Q: What is the target?

A: It is an Arcadin 1 domain-containing protein from a Thermoprotei archaeon, possibly just one domain of it. The binder is a 90-residue miniprotein. All structures and changes in affinity described here are computational estimates, not measurements.

Q: Here is the target: MTRLIFAPPLPLNAFQGKTISIKVRRLSIEELRHLVEQYKQHGVEIVNFIRHPSTVKLLNQLLGLNMQPSSELYQYQQGDIIIVVGLRRPVRGQEVEVKPEDLDVAIVEKVEVGS

And the starting binder: SFNFFLDLFRFSDFELHVEFGDSDGHPMVIIRVKGDNVETARRYFNLFMRIFGGDESAKIKFNPKKKTVKVIVDDEDLYEEFEEYLSKYQ

A model of the two together, with the target as the first chain:
Amino acid sequence: MTRLIFAPPLPLNAFQGKTISIKVRRLSIEELRHLVEQYKQHGVEIVNFIRHPSTVKLLNQLLGLNMQPSSELYQYQQGDIIIVVGLRRPVRGQEVEVKPEDLDVAIVEKVEVGS
Amino acid sequence: SFNFFLDLFRFSDFELHVEFGDSDGHPMVIIRVKGDNVETARRYFNLFMRIFGGDESAKIKFNPKKKTVKVIVDDEDLYEEFEEYLSKYQ
């Protein structure tokens, strides 16, 4: 069962293995919107691991989603498609609005994990 | 530390390979990053130099033609840290 994962920038321990190979490709917001629509049409489950509420709110607005902030740490499961969302610059204070141009978005493709 | 992976997402497209193994009974960690272009690969080289450059057990090689940076860490303590780290995985 394929899942579409939204996650913050990941540490290596998110991938539990002695051999880890991944390919990461950056996405524009429009590319992300297109990809999300395609995955929704294929019945892919969407699961969020991003903790920062302003970021999740912005993603929901941009993508037509209803994700909730998460305090859980992401752990890779075989077949996951991972959207990594980071910030181009530090967010300072709770009053700073996160704008689309503040987002760094990437997709983690071709994940291979071996023992 | 394995936290360097978080910094890789600040740059352009990349491919990452990490392998834990041994050579003739000596545990080692091999990290290879391939960038989208030479400039990106050079930024990864500078990043790895900041992380591992002071470590005598680490060798860092930049290949501009292949757009890759390869780090080989021959450090049994680092290998054991990774295995212990995996044992804490739920």

Where do they meet?

A: The binder's first strand, Phe14 to Phe20, pairs through backbone hydrogen bonds with the target strand from Lys18 to Val24. Alongside, the binder's first helix lays Phe5, Leu6 and Phe9 on a largely nonpolar target patch that includes Pro9, Leu10, Leu12, Ile22 and Val84. This design is the first parent, the best so far against which a variant is compared. Mutations are always in the binder.

Q: What does Leu86Val do, in the third helix?

A: Predicted affinity is about unchanged. Leu86 only grazes target Gly17, whereas valine rests on target Leu12, but binder Phe5 loses some contacts. The parent stays.

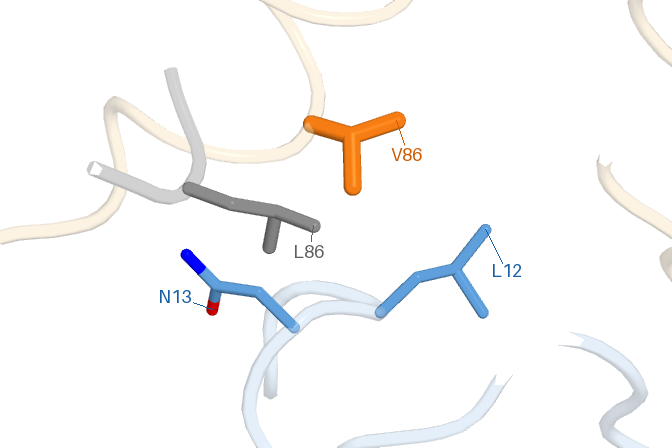
Leu86Val near target Leu12 and Asn13, with the old side chain gray, the new one orange and target residues blue. In every panel, a dashed line is a polar contact in that particular model; the text counts only contacts that most of the models share.

Q: And Asp13Glu, Phe14Leu and Leu86Met together?

A: This is a much poorer predicted binder. Loop residue Asp13 touches target Arg25 and hydrogen-bonds to the Arg26 backbone; the longer glutamate trades both for a salt bridge with target Lys23. Leu14 keeps the strand pairing and Met86 reaches target Leu12, while binder Phe5 loses contacts. No single mutation can be blamed.

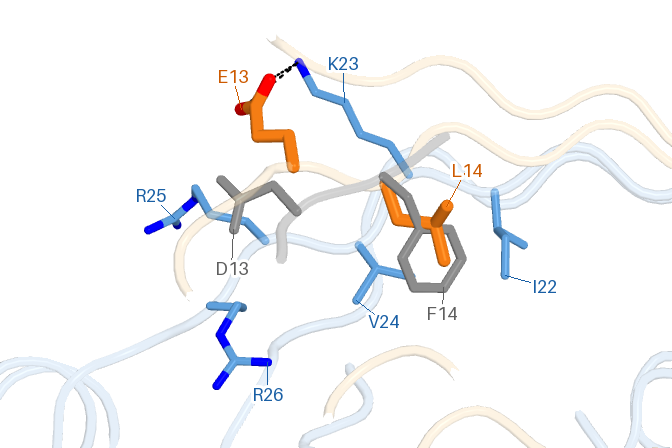
Asp13Glu and Phe14Leu beside target Ile22 through Arg26.

Q: What about Asp13Phe alone?

A: It is expected to reduce affinity sharply. The variant cannot be placed reliably on the target. Losing the small acid's hydrogen bond beside the target's arginines is a plausible cause.

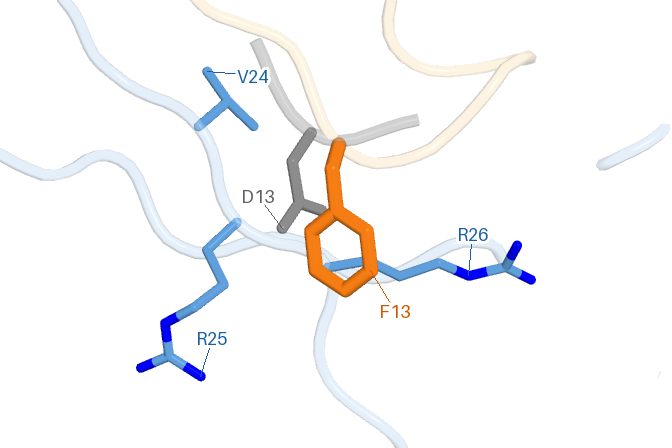
Asp13Phe with target Val24, Arg25 and Arg26.

Q: How do Leu6Val, Asp13Glu and Glu15Gln fare?

A: They bring a large predicted loss. In the parent, Leu6 covers target Pro9 and Leu10, and Glu15 lies against target Lys23. The variant's placement is too uncertain to show what replaces these contacts or those of Asp13.

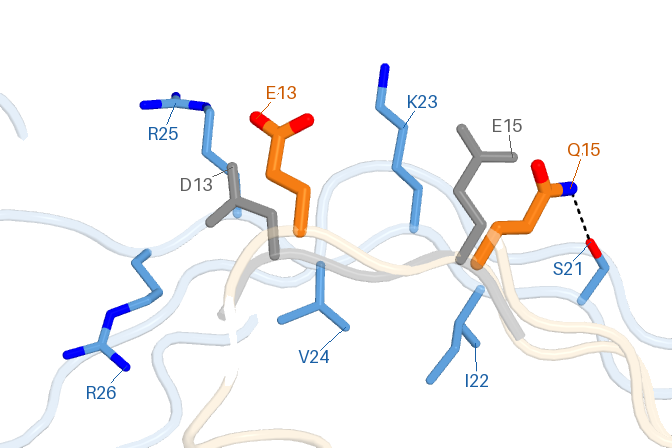
Asp13Glu and Glu15Gln along target Ser21 through Arg26.

Q: What happens with Phe5Trp, Glu19Trp and Tyr85Thr?

A: Predicted affinity falls steeply. The binder takes a different pose, with none of the new residues in lasting contact. Glu19 was peripheral and Tyr85 hydrogen-bonded to target Asn13, but Phe5 nestled among target Leu10, Pro11, Leu12, Phe15 and Ile22, where tryptophan may be too bulky.

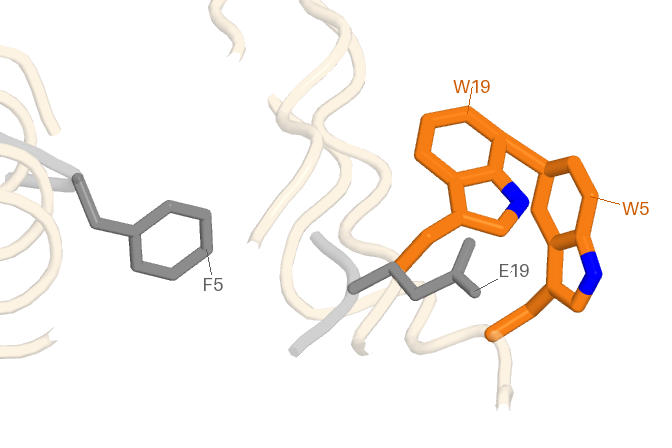
Phe5Trp and Glu19Trp, with no target residue close enough to draw.

Q: And Asp13Trp with Tyr85Thr and Leu86Thr?

A: The predicted effect is neutral, so the parent stays. Trp13 lies against target Lys23 and Arg25, and neither threonine holds a contact. The pose shifts, and binder Ser12 takes over hydrogen bonding to the target Arg26 backbone. That may compensate for losing Asp13, which evidently is not indispensable.

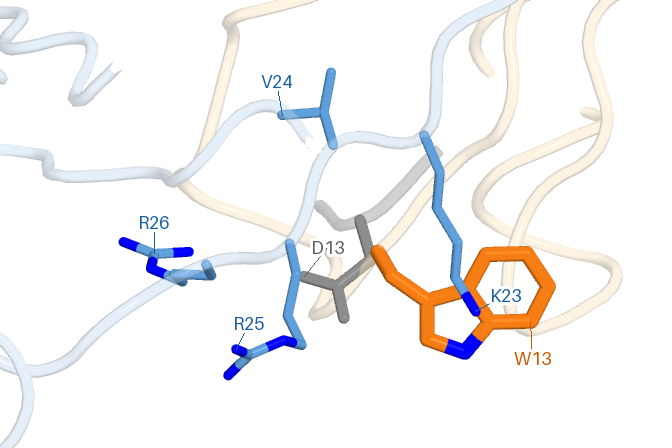
Asp13Trp beside target Lys23 through Arg26.

Q: What of Leu6Asp, Phe9Leu and Glu15Phe?

A: Together they are expected to reduce affinity greatly. The binder sits differently, and all three positions lose their target partners, including Pro9, Val24 and Val84 for Phe9. An acid facing the nonpolar patch could be costly, but it is not tested alone.

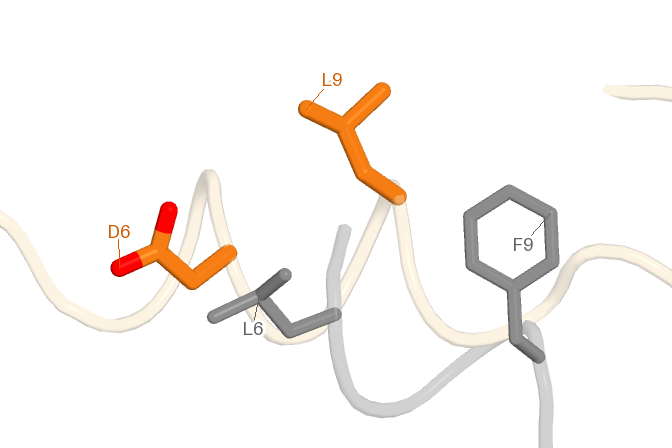
Phe9Leu and Leu6Asp, with no target residue within drawing range.

Q: What do Phe4Tyr, Leu16Trp and Tyr89Phe give?

A: A far poorer predicted binder. No dependable pose emerges. In the parent, Phe4 brushes target Leu12, Tyr89 touches target Gln75, and Leu16 both pairs with and leans on target Ile22. Tryptophan there might crowd the paired strands.

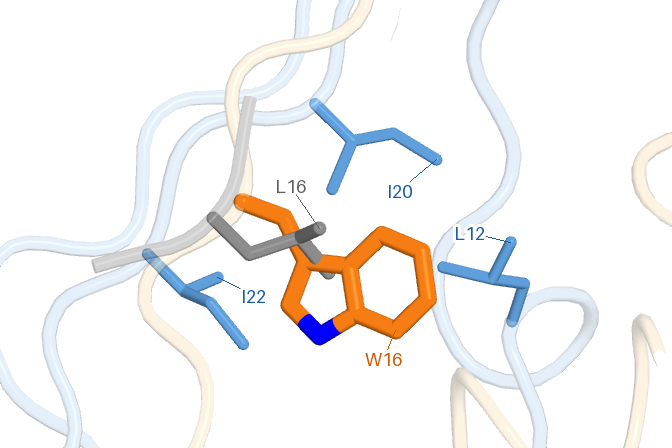
Leu16Trp laid onto the parent's pose, with target Leu12, Ile20 and Ile22.

Q: How about Phe5Ala, Phe9Gln and Leu86Lys?

A: The result is a predicted loss. The pose shifts, and Ala5 only skims target Leu10 and Pro11, leaving much of the ring's former patch untouched. Gln9 just reaches target Gly86 and Asp104, and Lys86 has no stable partner.

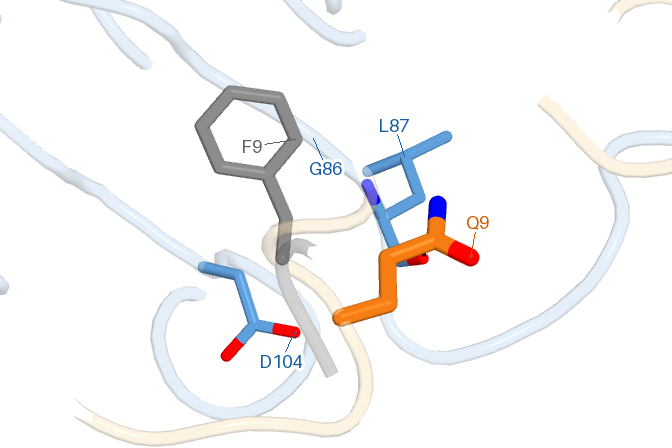
Phe9Gln near target Gly86, Leu87 and Asp104.

Q: Does Tyr85Asn matter?

A: It leaves predicted affinity much the same and is not kept. The packing and hydrogen bond with target Asn13 both disappear, suggesting that they contribute little.

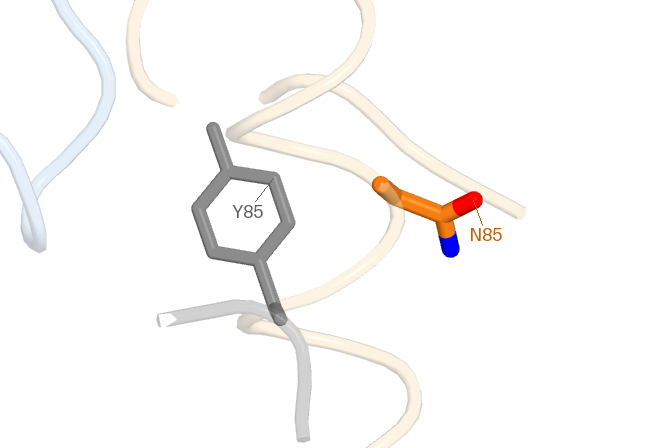
Tyr85Asn, with no target residue near enough to show.

Q: And Phe9Gln by itself?

A: It is expected to enhance affinity, and this variant becomes the parent. Glutamine gives up the ring's contacts with target Val24 and Val84 but still touches Pro9. Its side chain hydrogen-bonds to the target Leu10 backbone, and its own backbone to target Arg26. Binder Leu86 also meets target Leu12. An amide may suit this spot because it can satisfy exposed backbone groups. The earlier loss with Gln9 thus points to Phe5Ala, Leu86Lys or the combination.

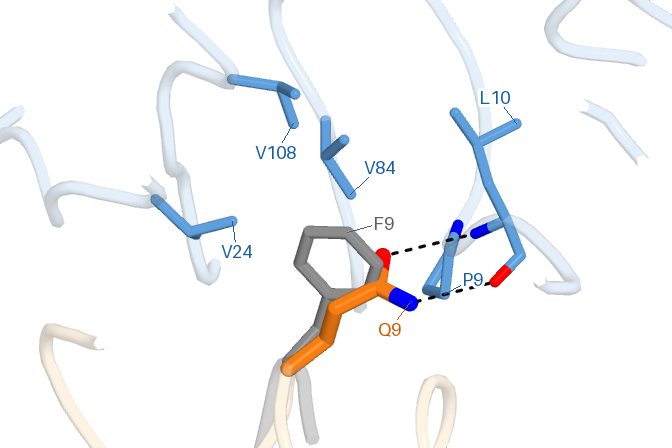
Phe9Gln among target Pro9, Leu10, Val24, Val84 and Val108.

Q: What do Glu15Asp, Lys88Arg and Tyr89Ala add?

A: No appreciable predicted change, so they are dropped. Asp15 forms a salt bridge with target Lys23, which Glu15 simply lay against. Positions 88 and 89 exchange contacts with target Gln16, and Gln75 for the tyrosine, for glancing ones around target Pro11. The effects may be small or may cancel.

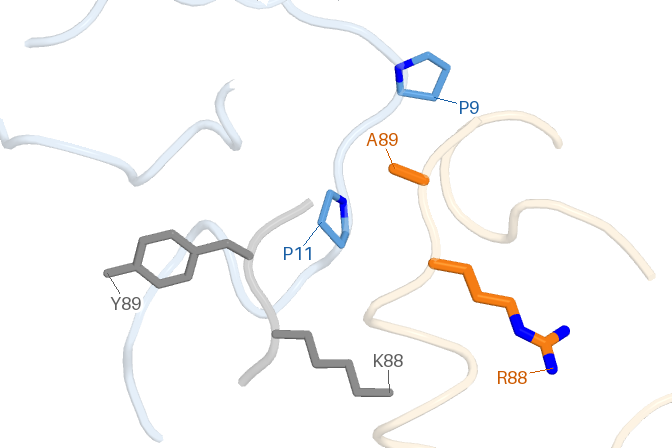
Tyr89Ala and Lys88Arg near target Pro9 and Pro11.

Q: What about Val18His, in the pairing strand?

A: This is a large predicted loss. The backbone pairing with target Ile20 is gone and the binder adopts another pose. A polar ring probably fits badly beside the nonpolar target Leu12 and Ile20.

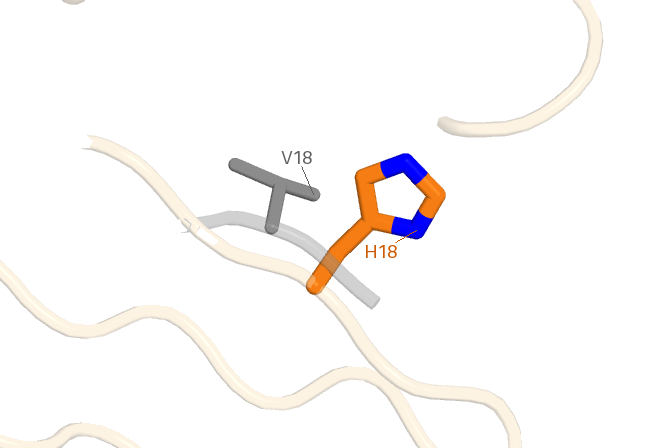
Val18His, with no target residue close enough to appear.

Q: And Leu6Lys, Ser12Gly and Val18Ile?

A: This variant is a better predicted binder and becomes the parent. Ile18 keeps the pairing with target Ile20, and its slightly larger side chain reaches target Leu12, which binder Leu86 releases. Lys6 retains target Pro9 but lets go of Leu10 and Pro11, while binder Asn3 now touches Pro9 and hydrogen-bonds to the Leu10 backbone. Gly12, like the serine, only brushes target Arg26. Credit cannot be divided among the three.

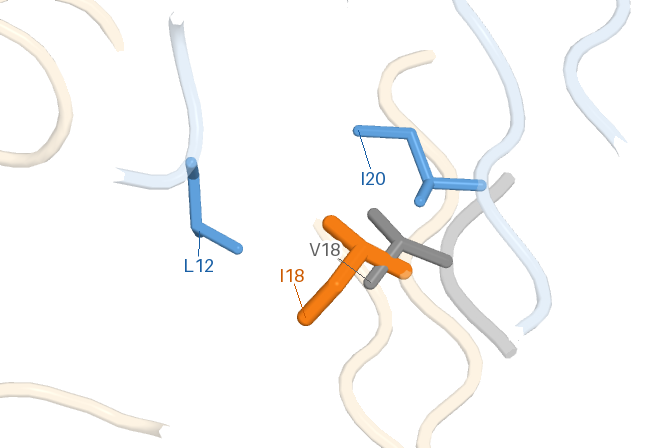
Val18Ile with target Leu12 and Ile20.

Q: What does Ser57Lys do?

A: Predicted affinity holds level, and the parent stays. Neither residue in this loop engages the target, although contacts shift elsewhere, at binder Asn3, Phe5 and Leu86.

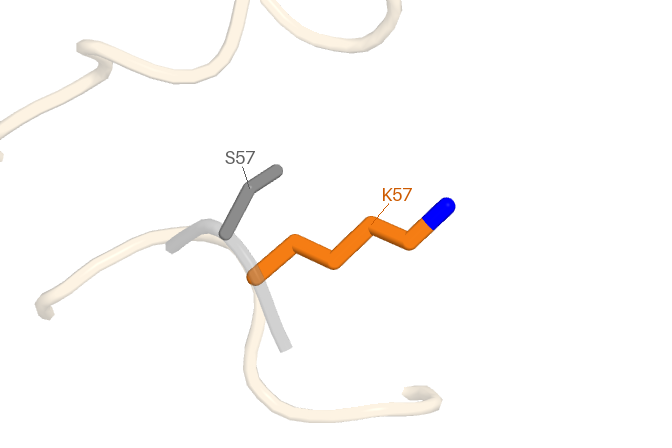
Ser57Lys, with no target residue in range.

Q: How do Phe5Ala, Phe20Leu and Glu81Leu compare?

A: They make a much poorer predicted binder. The parent's Phe5 sits among target Pro9, Leu10, Phe15, Ile22, Val24 and Val84; alanine holds none of them, and the pose shifts. Leu20 keeps its contacts with target Lys18, and position 81 stays off the interface. Removing the Phe5 ring is the likeliest main cause.

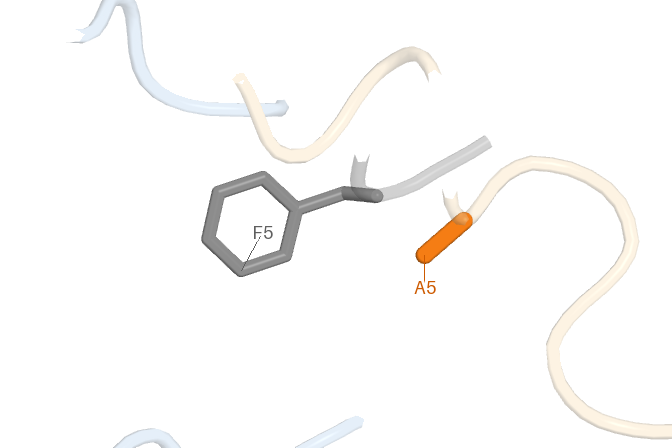
Phe5Ala, with no target residue near enough to draw.

Q: And Phe20Leu alone?

A: It is expected to reduce affinity, though less than the triple mutation. Backbone pairing with target Lys18 survives, but this time the side-chain packing is lost. A broad ring probably covers the lysine's hydrocarbon stem better.

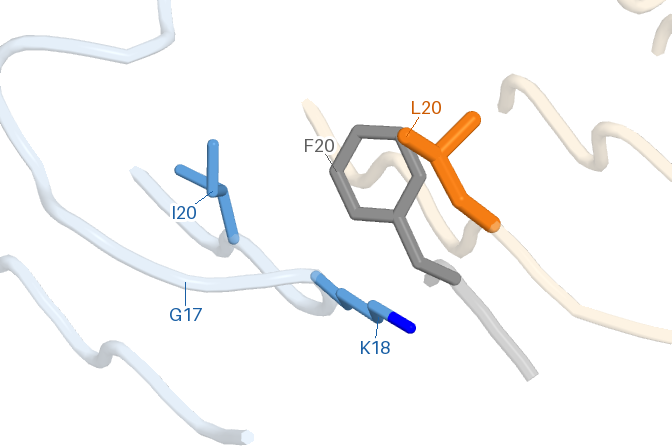
Phe20Leu beside target Gly17, Lys18 and Ile20.

Q: What about Gln90Met?

A: It is neutral in the predictions and is not carried forward. The binder's terminal residue makes no lasting target contact either way.

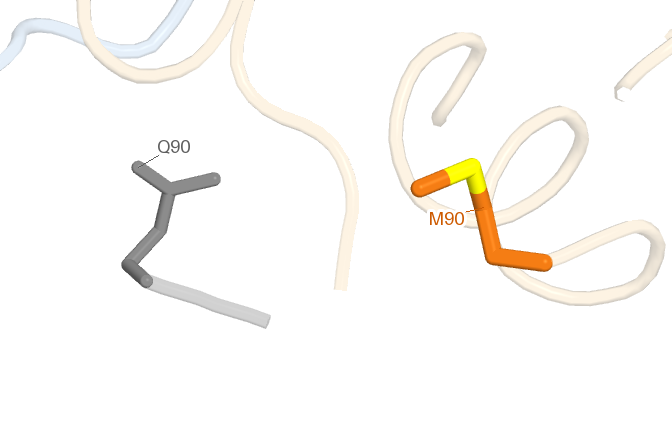
Gln90Met, with no target residue close enough to show.

Q: And Gln9Glu, His17Met and Leu86Lys?

A: They give a large predicted loss. In the current parent, Gln9 hydrogen-bonds to the backbones of target Val84 and Asp104. Glutamate lacks the amide's donor group and brings a negative charge close to Asp104. Met17 touches target Ser21 without the histidine's hydrogen bond, and position 86 remains unengaged. Repulsion is a likely contributor, though it is not isolated.

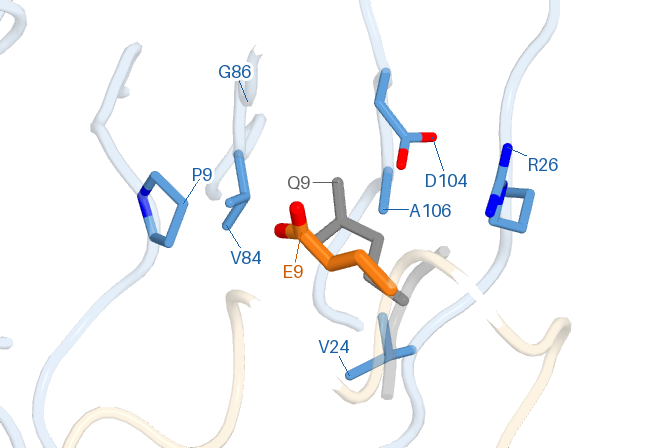
Gln9Glu among target residues including Arg26, Val84, Asp104 and Ala106.

Q: Which design is best overall?

A: The one carrying Leu6Lys, Phe9Gln, Ser12Gly and Val18Ile. It is a better predicted binder than the start, with a confidently modelled interface. Its sequence is: SFNFFKDLQRFGDFELHIEFGDSDGHPMVIIRVKGDNVETARRYFNLFMRIFGGDESAKIKFNPKKKTVKVIVDDEDLYEEFEEYLSKYQ

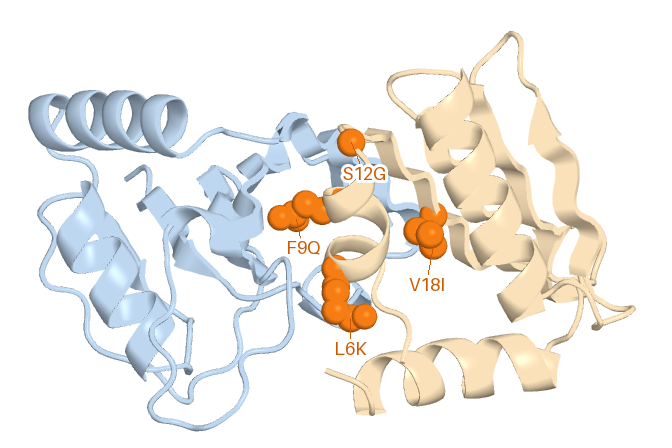
The whole complex, with the target pale blue, the binder pale orange and the mutated side chains as orange spheres.

Q: What does this target want from a binder?

A: The predictions favor a strand spanning binder positions 14 to 20, paired with target Lys18 to Val24. It does best with an aliphatic side chain such as isoleucine at 18 and phenylalanine at 20. On the neighboring helix, they favor phenylalanine at 5 for the nonpolar patch and a neutral amide at 9 for the target's backbone groups. Aspartate at 13 is a sound default beside target Arg25 and Arg26, while positions 57, 85 and 90 tolerate the changes tried.

They disfavor histidine at 18, leucine at 20 and phenylalanine at 13. On evidence from combined mutations only, they also argue against shrinking or enlarging Phe5, tryptophan at 16, glutamate at 13, and an acid at 6 or 9.